# A nanobody interface with a gamma-butyrobetaine hydroxylase-like domain

The target is a gamma-butyrobetaine hydroxylase-like N-terminal domain-containing protein from Bdellovibrionota.

Target sequence: MNVTPTQIGPYSSTEMLVSWNTGEKYAVPYIELRYYCPCASCVDEHTGERTIQRTSISPDIRPTDVQLVGRYAVQIYWSDQHSTGMYHYDRLHELCRKQGRALAQ

Starting nanobody, numbered sequentially along the chain: QVQLVESGGGLVQSGDSLRLSCTASGRKFWGHDVGWYRQAPGKRRELVADITVVDTINYADSVKGRFTISRDNTKDTVYLQMNSLKPEDTAVYYCNAIRGFRGDEYWGKGTQVTVSS

Backbone model:
């Protein structure tokens, strides 16, 4: 099976902890997760270009909740009341690797 | 405000099964890590089983293979199925929920489980 998260929660006031079934752990900035939201309001599905601007995201953006979607994604609810993005696990893992910081075990 | 209500406790004989329920009111469980703890008289409260917001499950060694935790978010309920009960499982069982992104922690009032030999 592919990578799956084993823990999701706060790491700091600005970062999400994401642990994986591989043993990897990441701290991922909330602003990066919010900016890279995969929904149709944030990205053009046909071109792949982001339609959201970083300057439109509050610097104190934070999750308010996380909900599982099947066994393949999480939906993140944001403090700006944005909640339409489903983060498939392979995309969330890629965000962790590219935008996050690997944590020691 | 989340309020947690445990149910399903009782007096049973060794080898019997019970199913405990923990039901949330007010807010939904889907943003919480949820756990079952137990406390026997004169002992420290100990973790029995937990289930994270991403459905990762952990068990205490003493209950592995006998107890099963599960979550039904459509009913805002977490269950603890307890099979092959032993007298040493006698305790008050507590439900705990932690909403990690808000830092809220909630405890139920507990339900008594008594297992006679």
């Amino acid at each position: 099976m592919n990578v799956t998260p084993t823990q999701i929660g706060p790491y700091s006031s600005t970062e999400m902890l994401v642990s994986w079934n591989t043993g990897e752990k990441y701290a991922v900035p909330y602003i990066e997760l919010r900016y890279y939201c995969p929904c149709a309001s944030c990205v053009d599905e046909h071109t792949g270009e982001r339609t959201i601007q970083r300057t439109s995201i509050s610097p104190d953006i934070r999750p308010t909740d996380v909900q599982l979607v099947g066994r393949y994604a999480v939906q993140i609810y944001w403090s700006d009341q944005h909640s339409t993005g489903m983060y498939h696990y392979d995309r969330l893992h890629e965000l962790c690797r590219k935008q996050g910081r690997a944590l020691a075990q | 405000q989340v309020q947690l209500v445990e149910s399903g406790g009782g007096l049973v004989q060794s080898g019997d099964s019970l199913r405990l329920s923990c039901t949330a009111s007010g807010r939904k469980f889907w943003g919480h890590d949820v756990g079952w703890y137990r406390q026997a008289p004169g002992k420290r409260r100990e973790l029995v089983a937990d289930i994270t917001v991403v459905d990762t499950i952990n068990y205490a060694d003493s209950v592995k293979g006998r107890f099963t935790i599960s979550r039904d978010n459509t009913k805002d309920t977490v269950y603890l199925q307890m099979n092959s009960l032993k007298p040493e499982d006698t305790a008050v069982y507590y439900c705990n929920a932690i909403r990690g992104f808000r830092g809220d922690e909630y405890w139920g009032k507990g339900t008594q489980v008594t297992v006679s030999s």

All structures and binding effects described here are computed, and none has been measured.

## CDR3 and CDR2 along the target's strands

F101H may render the binder far less potent than the starting design. The binder's Phe101, in CDR3, nestles among target residues including Ile8, Pro10, Met16, Tyr30 and Val66, whereas the mutant cannot be placed reliably. This largely nonpolar pocket probably suits the smaller, more polar histidine poorly.

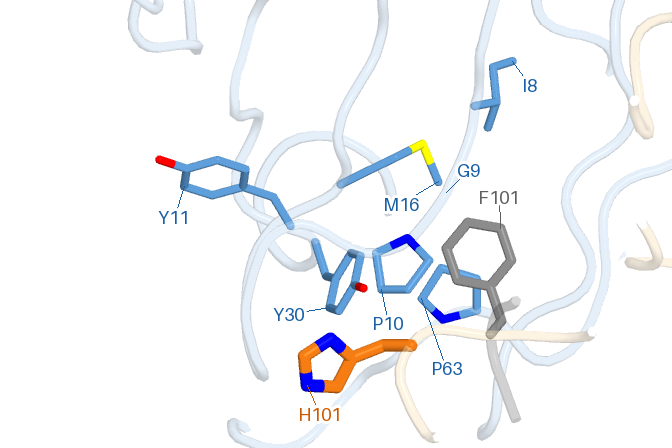
F101H is laid onto the earlier pose near target Ile8, Pro10, Met16 and Tyr30, with the old side chain gray, the new one orange and target residues blue. These views use one predicted model apiece and draw its polar contacts as dashes; the description keeps to bonds found in a majority of the models.

The next substitution is R99N, also in CDR3, and the predicted outcome is improved binding. A salt bridge to the target's Asp65 becomes a hydrogen bond. The shorter amide may satisfy the same partner while giving up less flexibility. This mutant becomes the incumbent, the design on which further substitutions are made.

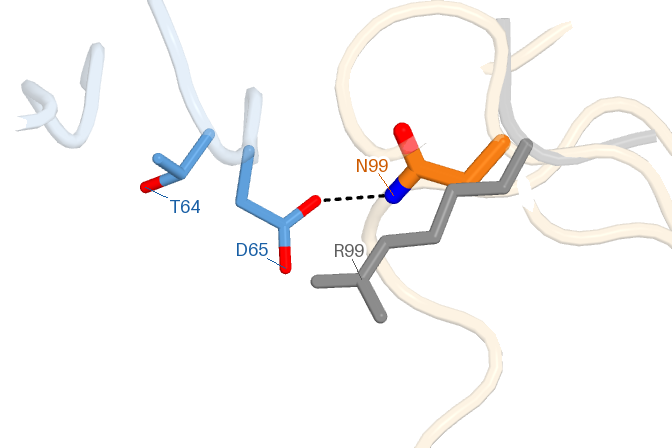
R99N is shown beside target Thr64 and Asp65.

If the binder takes on V53H in CDR2, its engagement will likely be impaired. Valine only grazes the target's Ile8, Val66 and Leu68, while histidine meets Gly9 and Pro10 and hydrogen-bonds to Gln7 and the Pro10 backbone. The pose shifts, however, and the binder's Val54 leaves target Pro5 and Thr6. The new bonds apparently do not repay the rearrangement, and valine stays.

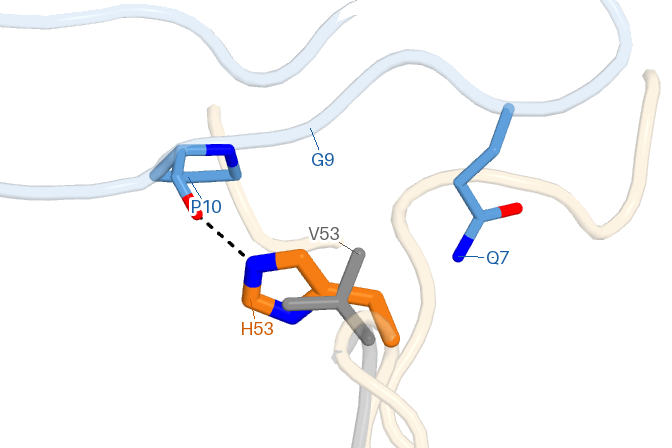
V53H is shown near target Gln7, Gly9 and Pro10, with the old binder laid onto the new pose.

Together, D55G and F101R may leave the binder far less potent than the incumbent. Its Asp55 previously rested on target Leu68 and its Phe101 filled the pocket, but now no dependable pose emerges. Burying a charge is a plausible cause, although the two effects cannot be separated. Neither substitution is kept.

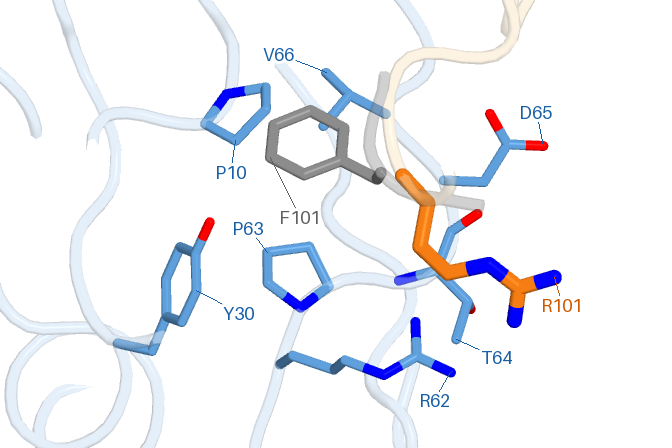
F101R is laid onto the earlier pose near target Pro10, Tyr30, Pro63 and Val66.

With F101S, the computed result is a steep decline in binding. The model again finds no convincing placement, presumably because a small hydroxyl side chain cannot replace the ring's broad nonpolar contact. Phenylalanine remains.

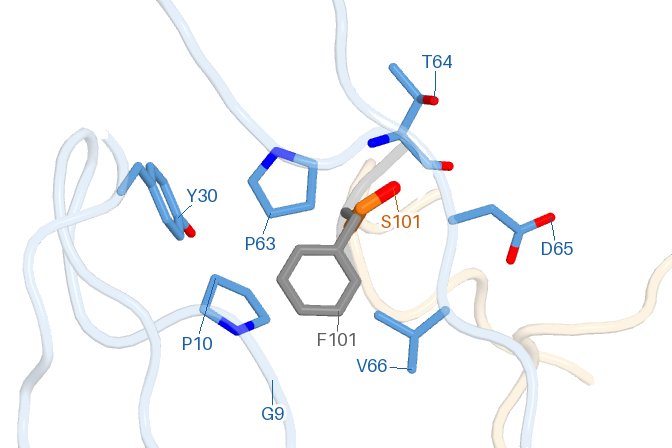
F101S is laid onto the earlier pose near target Pro10, Tyr30 and Val66.

If V54A is introduced in CDR2, engagement will likely be enhanced. Valine lies against the target's Pro5, Thr6 and Ile8, whereas alanine meets Tyr11 in a shifted pose. The binder's Trp30 exchanges target Gln67 for Gln7, Ile8 and Leu68, and its Thr56 releases target Thr6. The smaller side chain may permit a better overall seating, and it is carried forward.

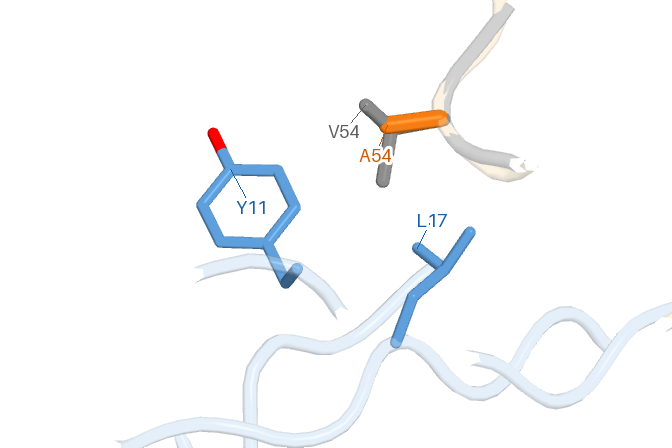
V54A is shown near target Tyr11 and Leu17, with the old binder laid onto the new pose.

## CDR1 and its neighbouring loops around target Gln7 and Asp65

The CDR1 pair W30Y and G31M may make the binder less potent than the incumbent. Tyrosine retains tryptophan's partners and adds a backbone hydrogen bond with target Ile8. Methionine trades glycine's backbone bond to target Gln7 for contact with Ile8, Val66 and Leu68. Meanwhile the binder's Phe101 loses the target's Tyr30, suggesting that local gains disturb the pocket. The pair is dropped.

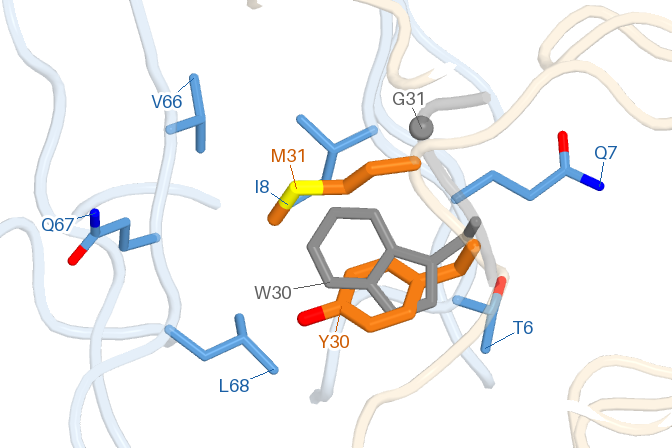
W30Y and G31M are shown with target Gln7, Ile8, Val66 and Leu68.

The binder next receives K28R in CDR1 and G103R in CDR3, and predicted binding improves. Arg28 just brushes target Leu68, where lysine had no stable partner, and position 103 makes no lasting contact before or after. These contacts do not explain the gain. Both substitutions join the incumbent.

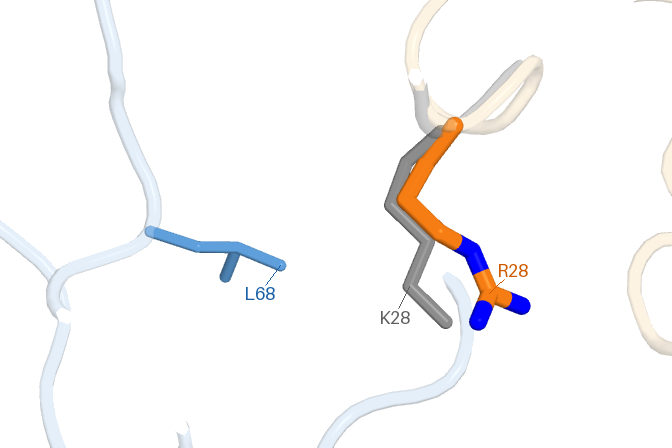
K28R is shown beside target Leu68.

If the binder takes on W30L, its engagement will likely be roughly preserved. Leucine keeps the target's Gln7 and Ile8 and touches Thr6 in place of Leu68, so an aliphatic group seems adequate in this setting. Without a clear gain, tryptophan is retained.

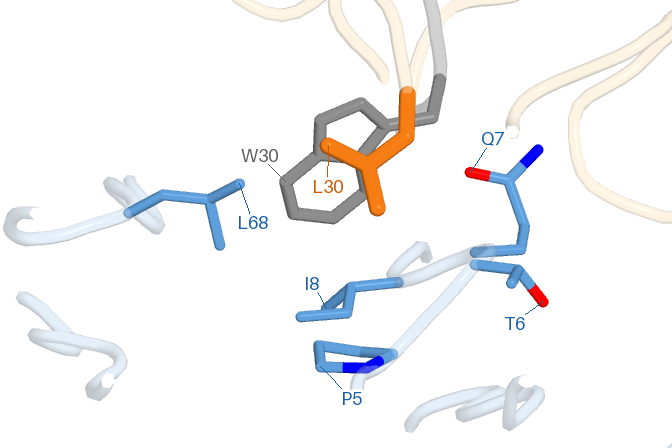
W30L is shown with target Thr6, Gln7, Ile8 and Leu68.

G100M with R102I may render the binder far less potent. In the incumbent, Gly100 skims target Pro10 and Arg102 forms a salt bridge with target Asp65, but the mutant has no reliable pose. Added bulk or lost charge on either side of the binder's Phe101 could unsettle CDR3, and both substitutions are discarded.

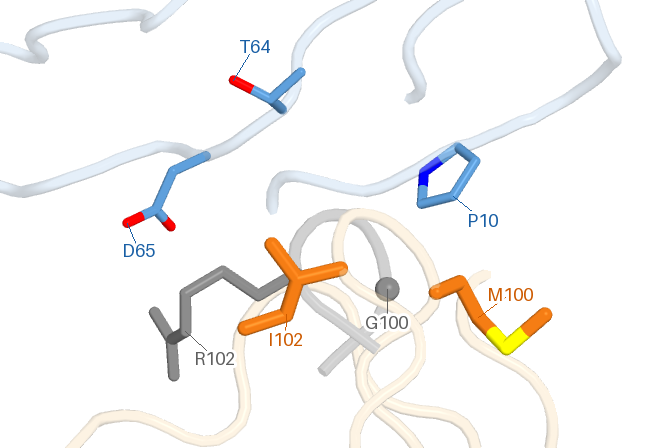
G100M and R102I are shown near target Pro10, Thr64 and Asp65.

G31T is made alone, and the modelled outcome is a large decline in binding. Threonine touches target Ile8 but lacks glycine's backbone bond to Gln7. As in the Met31 mutant, the binder's Phe101 loses target Tyr30. Position 31 may need glycine's compactness or backbone freedom, and the incumbent stands.

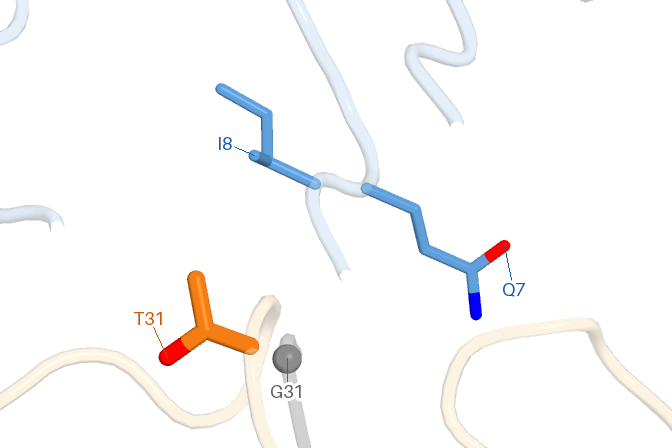
G31T is shown beside target Gln7 and Ile8.

With V53P and R102K together, engagement will likely be enhanced. Proline keeps valine's backbone bond to target Gln7 and its contact with Pro10, though it no longer leans on Gln7 or Gly9. Lysine stays against target Asp65 without the salt bridge and pairs its backbone with that of Thr64. Elsewhere, the binder's Arg27 gains a salt bridge to target Asp65 and a hydrogen bond to the Val66 backbone, while the binder's Gly31 and Asn73 lose hydrogen bonds. This redistribution may underlie the gain, which cannot be assigned to either substitution alone. Both are carried forward.

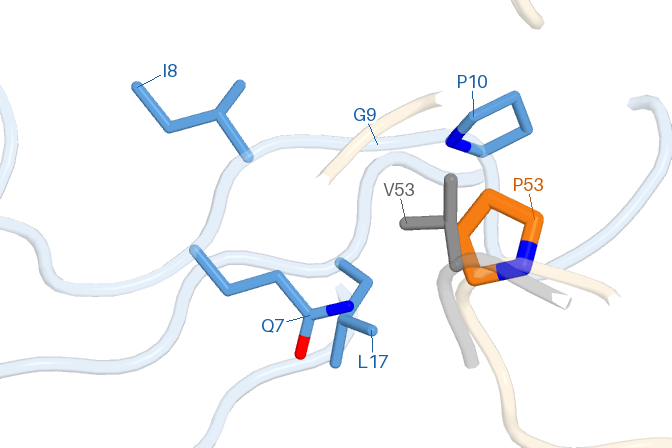
V53P is shown with target Gln7, Gly9 and Pro10.

W30L combined with V34L may leave the binder less potent than this incumbent. Trp30 now spans target Pro5 through Ile8 as well as Leu68, whereas leucine reaches only Thr6 and Gln7. The binder's position 34 has no steady contact in either form. Since W30L alone was about neutral earlier, either tryptophan now matters more or Leu34 may carry an indirect cost. The pair is set aside.

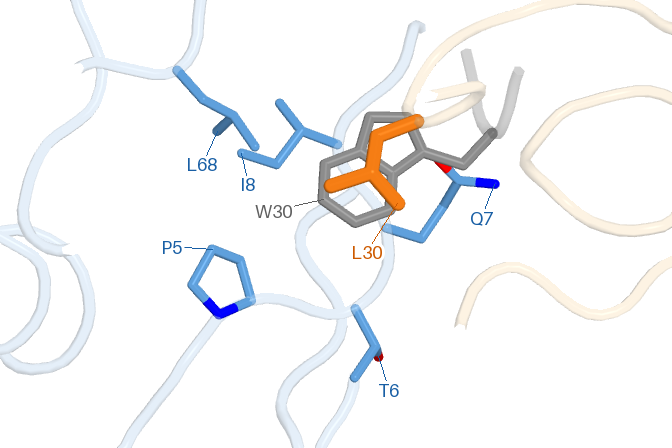
W30L is shown with target Pro5, Thr6, Gln7, Ile8 and Leu68.

## The rim of the interface

The substitution R28L brings a predicted decline in binding. Arginine's glancing contact with target Leu68 disappears, the binder's Arg27 loses its bonds to target Asp65 and Val66, and its Trp30 loses a backbone bond to target Gln7. Arg28, which is kept, may help to position CDR1.

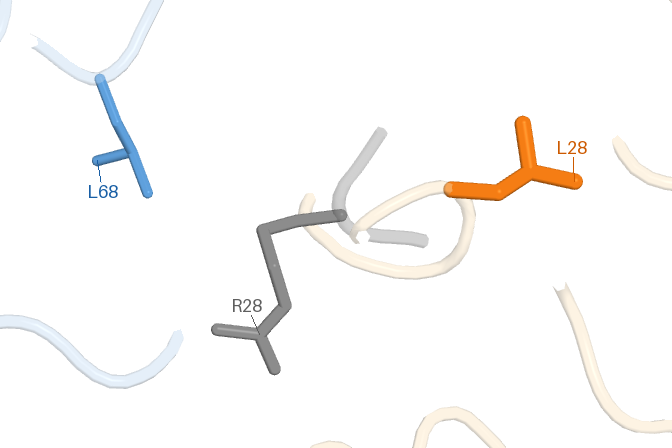
R28L is shown beside target Leu68.

If the binder takes on D55E in CDR2 and D104V in CDR3, its engagement will likely be severely impaired. Neither position touches the target consistently before or after, so the contacts offer no explanation. Both aspartates stay.

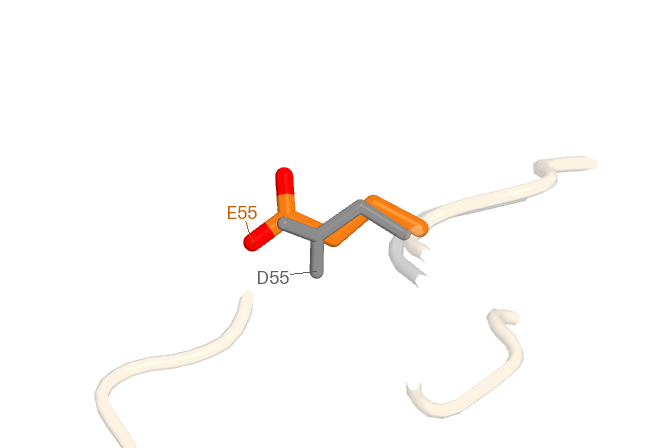
D55E is shown with no target residue close enough to be drawn.

## The pocket and the adjoining strand

F101Y with K102N may render the binder far less potent than the incumbent. Tyrosine occupies the pocket and hydrogen-bonds to the target's Tyr30 and Gly9 backbone, but loses Ile8. Asparagine keeps the backbone bond with target Thr64 but leaves Asp65, and the binder's Trp30 loses its hydrogen bonds. A hydroxyl may fit this pocket poorly even when it finds partners, although the lost lysine could also contribute. Neither substitution is adopted.

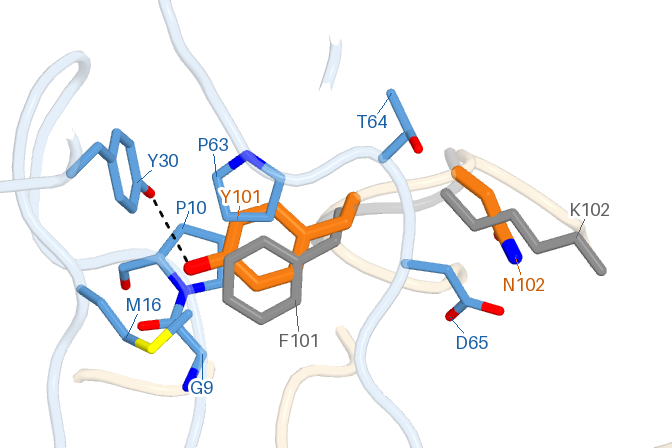
F101Y and K102N are shown with target Gly9, Tyr30, Thr64 and Asp65.

G31T is paired with the reversion P53V, and computed binding declines sharply. Threonine presses on target Ile8, which glycine only skims, while valine meets Gly9 in place of proline's contacts with Gln7 and Pro10. The binder's Trp30 loses its hydrogen bonds, and its Ala54 leaves target Tyr11. The result agrees with G31T alone, though the reversion may share the cost, and the incumbent is unchanged.

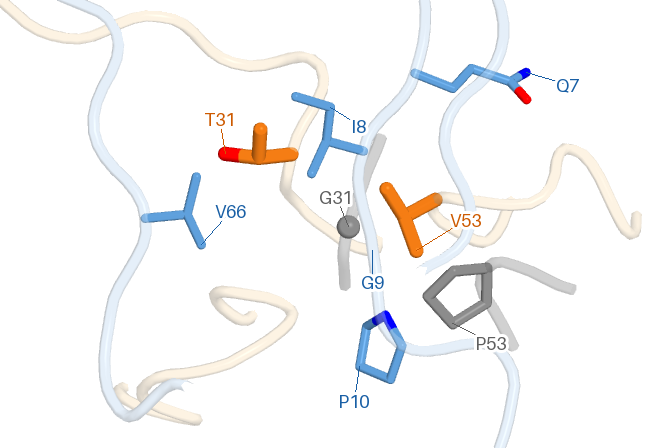
G31T and P53V are shown with target Gln7, Ile8, Gly9 and Pro10.

## The interface as a whole

The best design carries K28R, V53P, V54A, R99N, R102K and G103R. It is predicted to bind far better than the starting nanobody, and its interface is modelled with confidence.

Final sequence: QVQLVESGGGLVQSGDSLRLSCTASGRRFWGHDVGWYRQAPGKRRELVADITPADTINYADSVKGRFTISRDNTKDTVYLQMNSLKPEDTAVYYCNAINGFKRDEYWGKGTQVTVSS

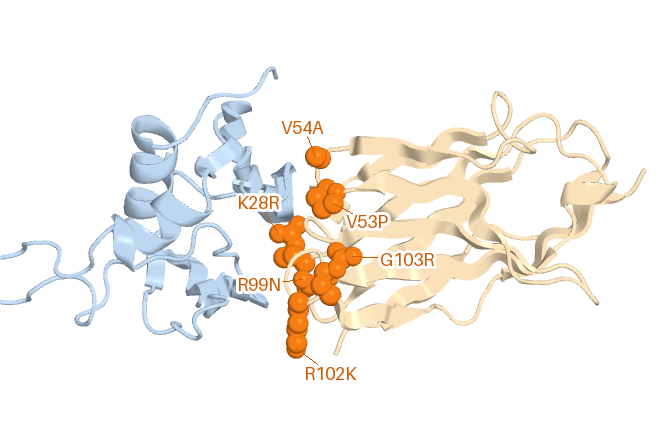
The final complex is shown with the target pale blue, the binder pale orange and the side chains that differ from the start as orange spheres.

The predictions favor a binder anchored by phenylalanine at position 101, in the pocket lined by the target's Ile8, Pro10, Met16, Tyr30, Pro63 and Val66. A second hydrophobic residue, preferably the binder's Trp30, covers target Pro5 through Ile8 and Leu68. In CDR2, the compact Pro53 and Ala54 meet target Pro10 and Tyr11. The binder's basic Arg27 and Lys102 engage the target strand around Asp65, and arginine at binder position 28 and asparagine at 99 are also preferred.

The predictions disfavor polar or charged replacements for the binder's Phe101, histidine at 53, and replacing Gly31, particularly with threonine. The pairs G100M with R102I and D55E with D104V are also best avoided. Throughout, a new local hydrogen bond is a poor guide to predicted affinity when it comes at the expense of contacts elsewhere.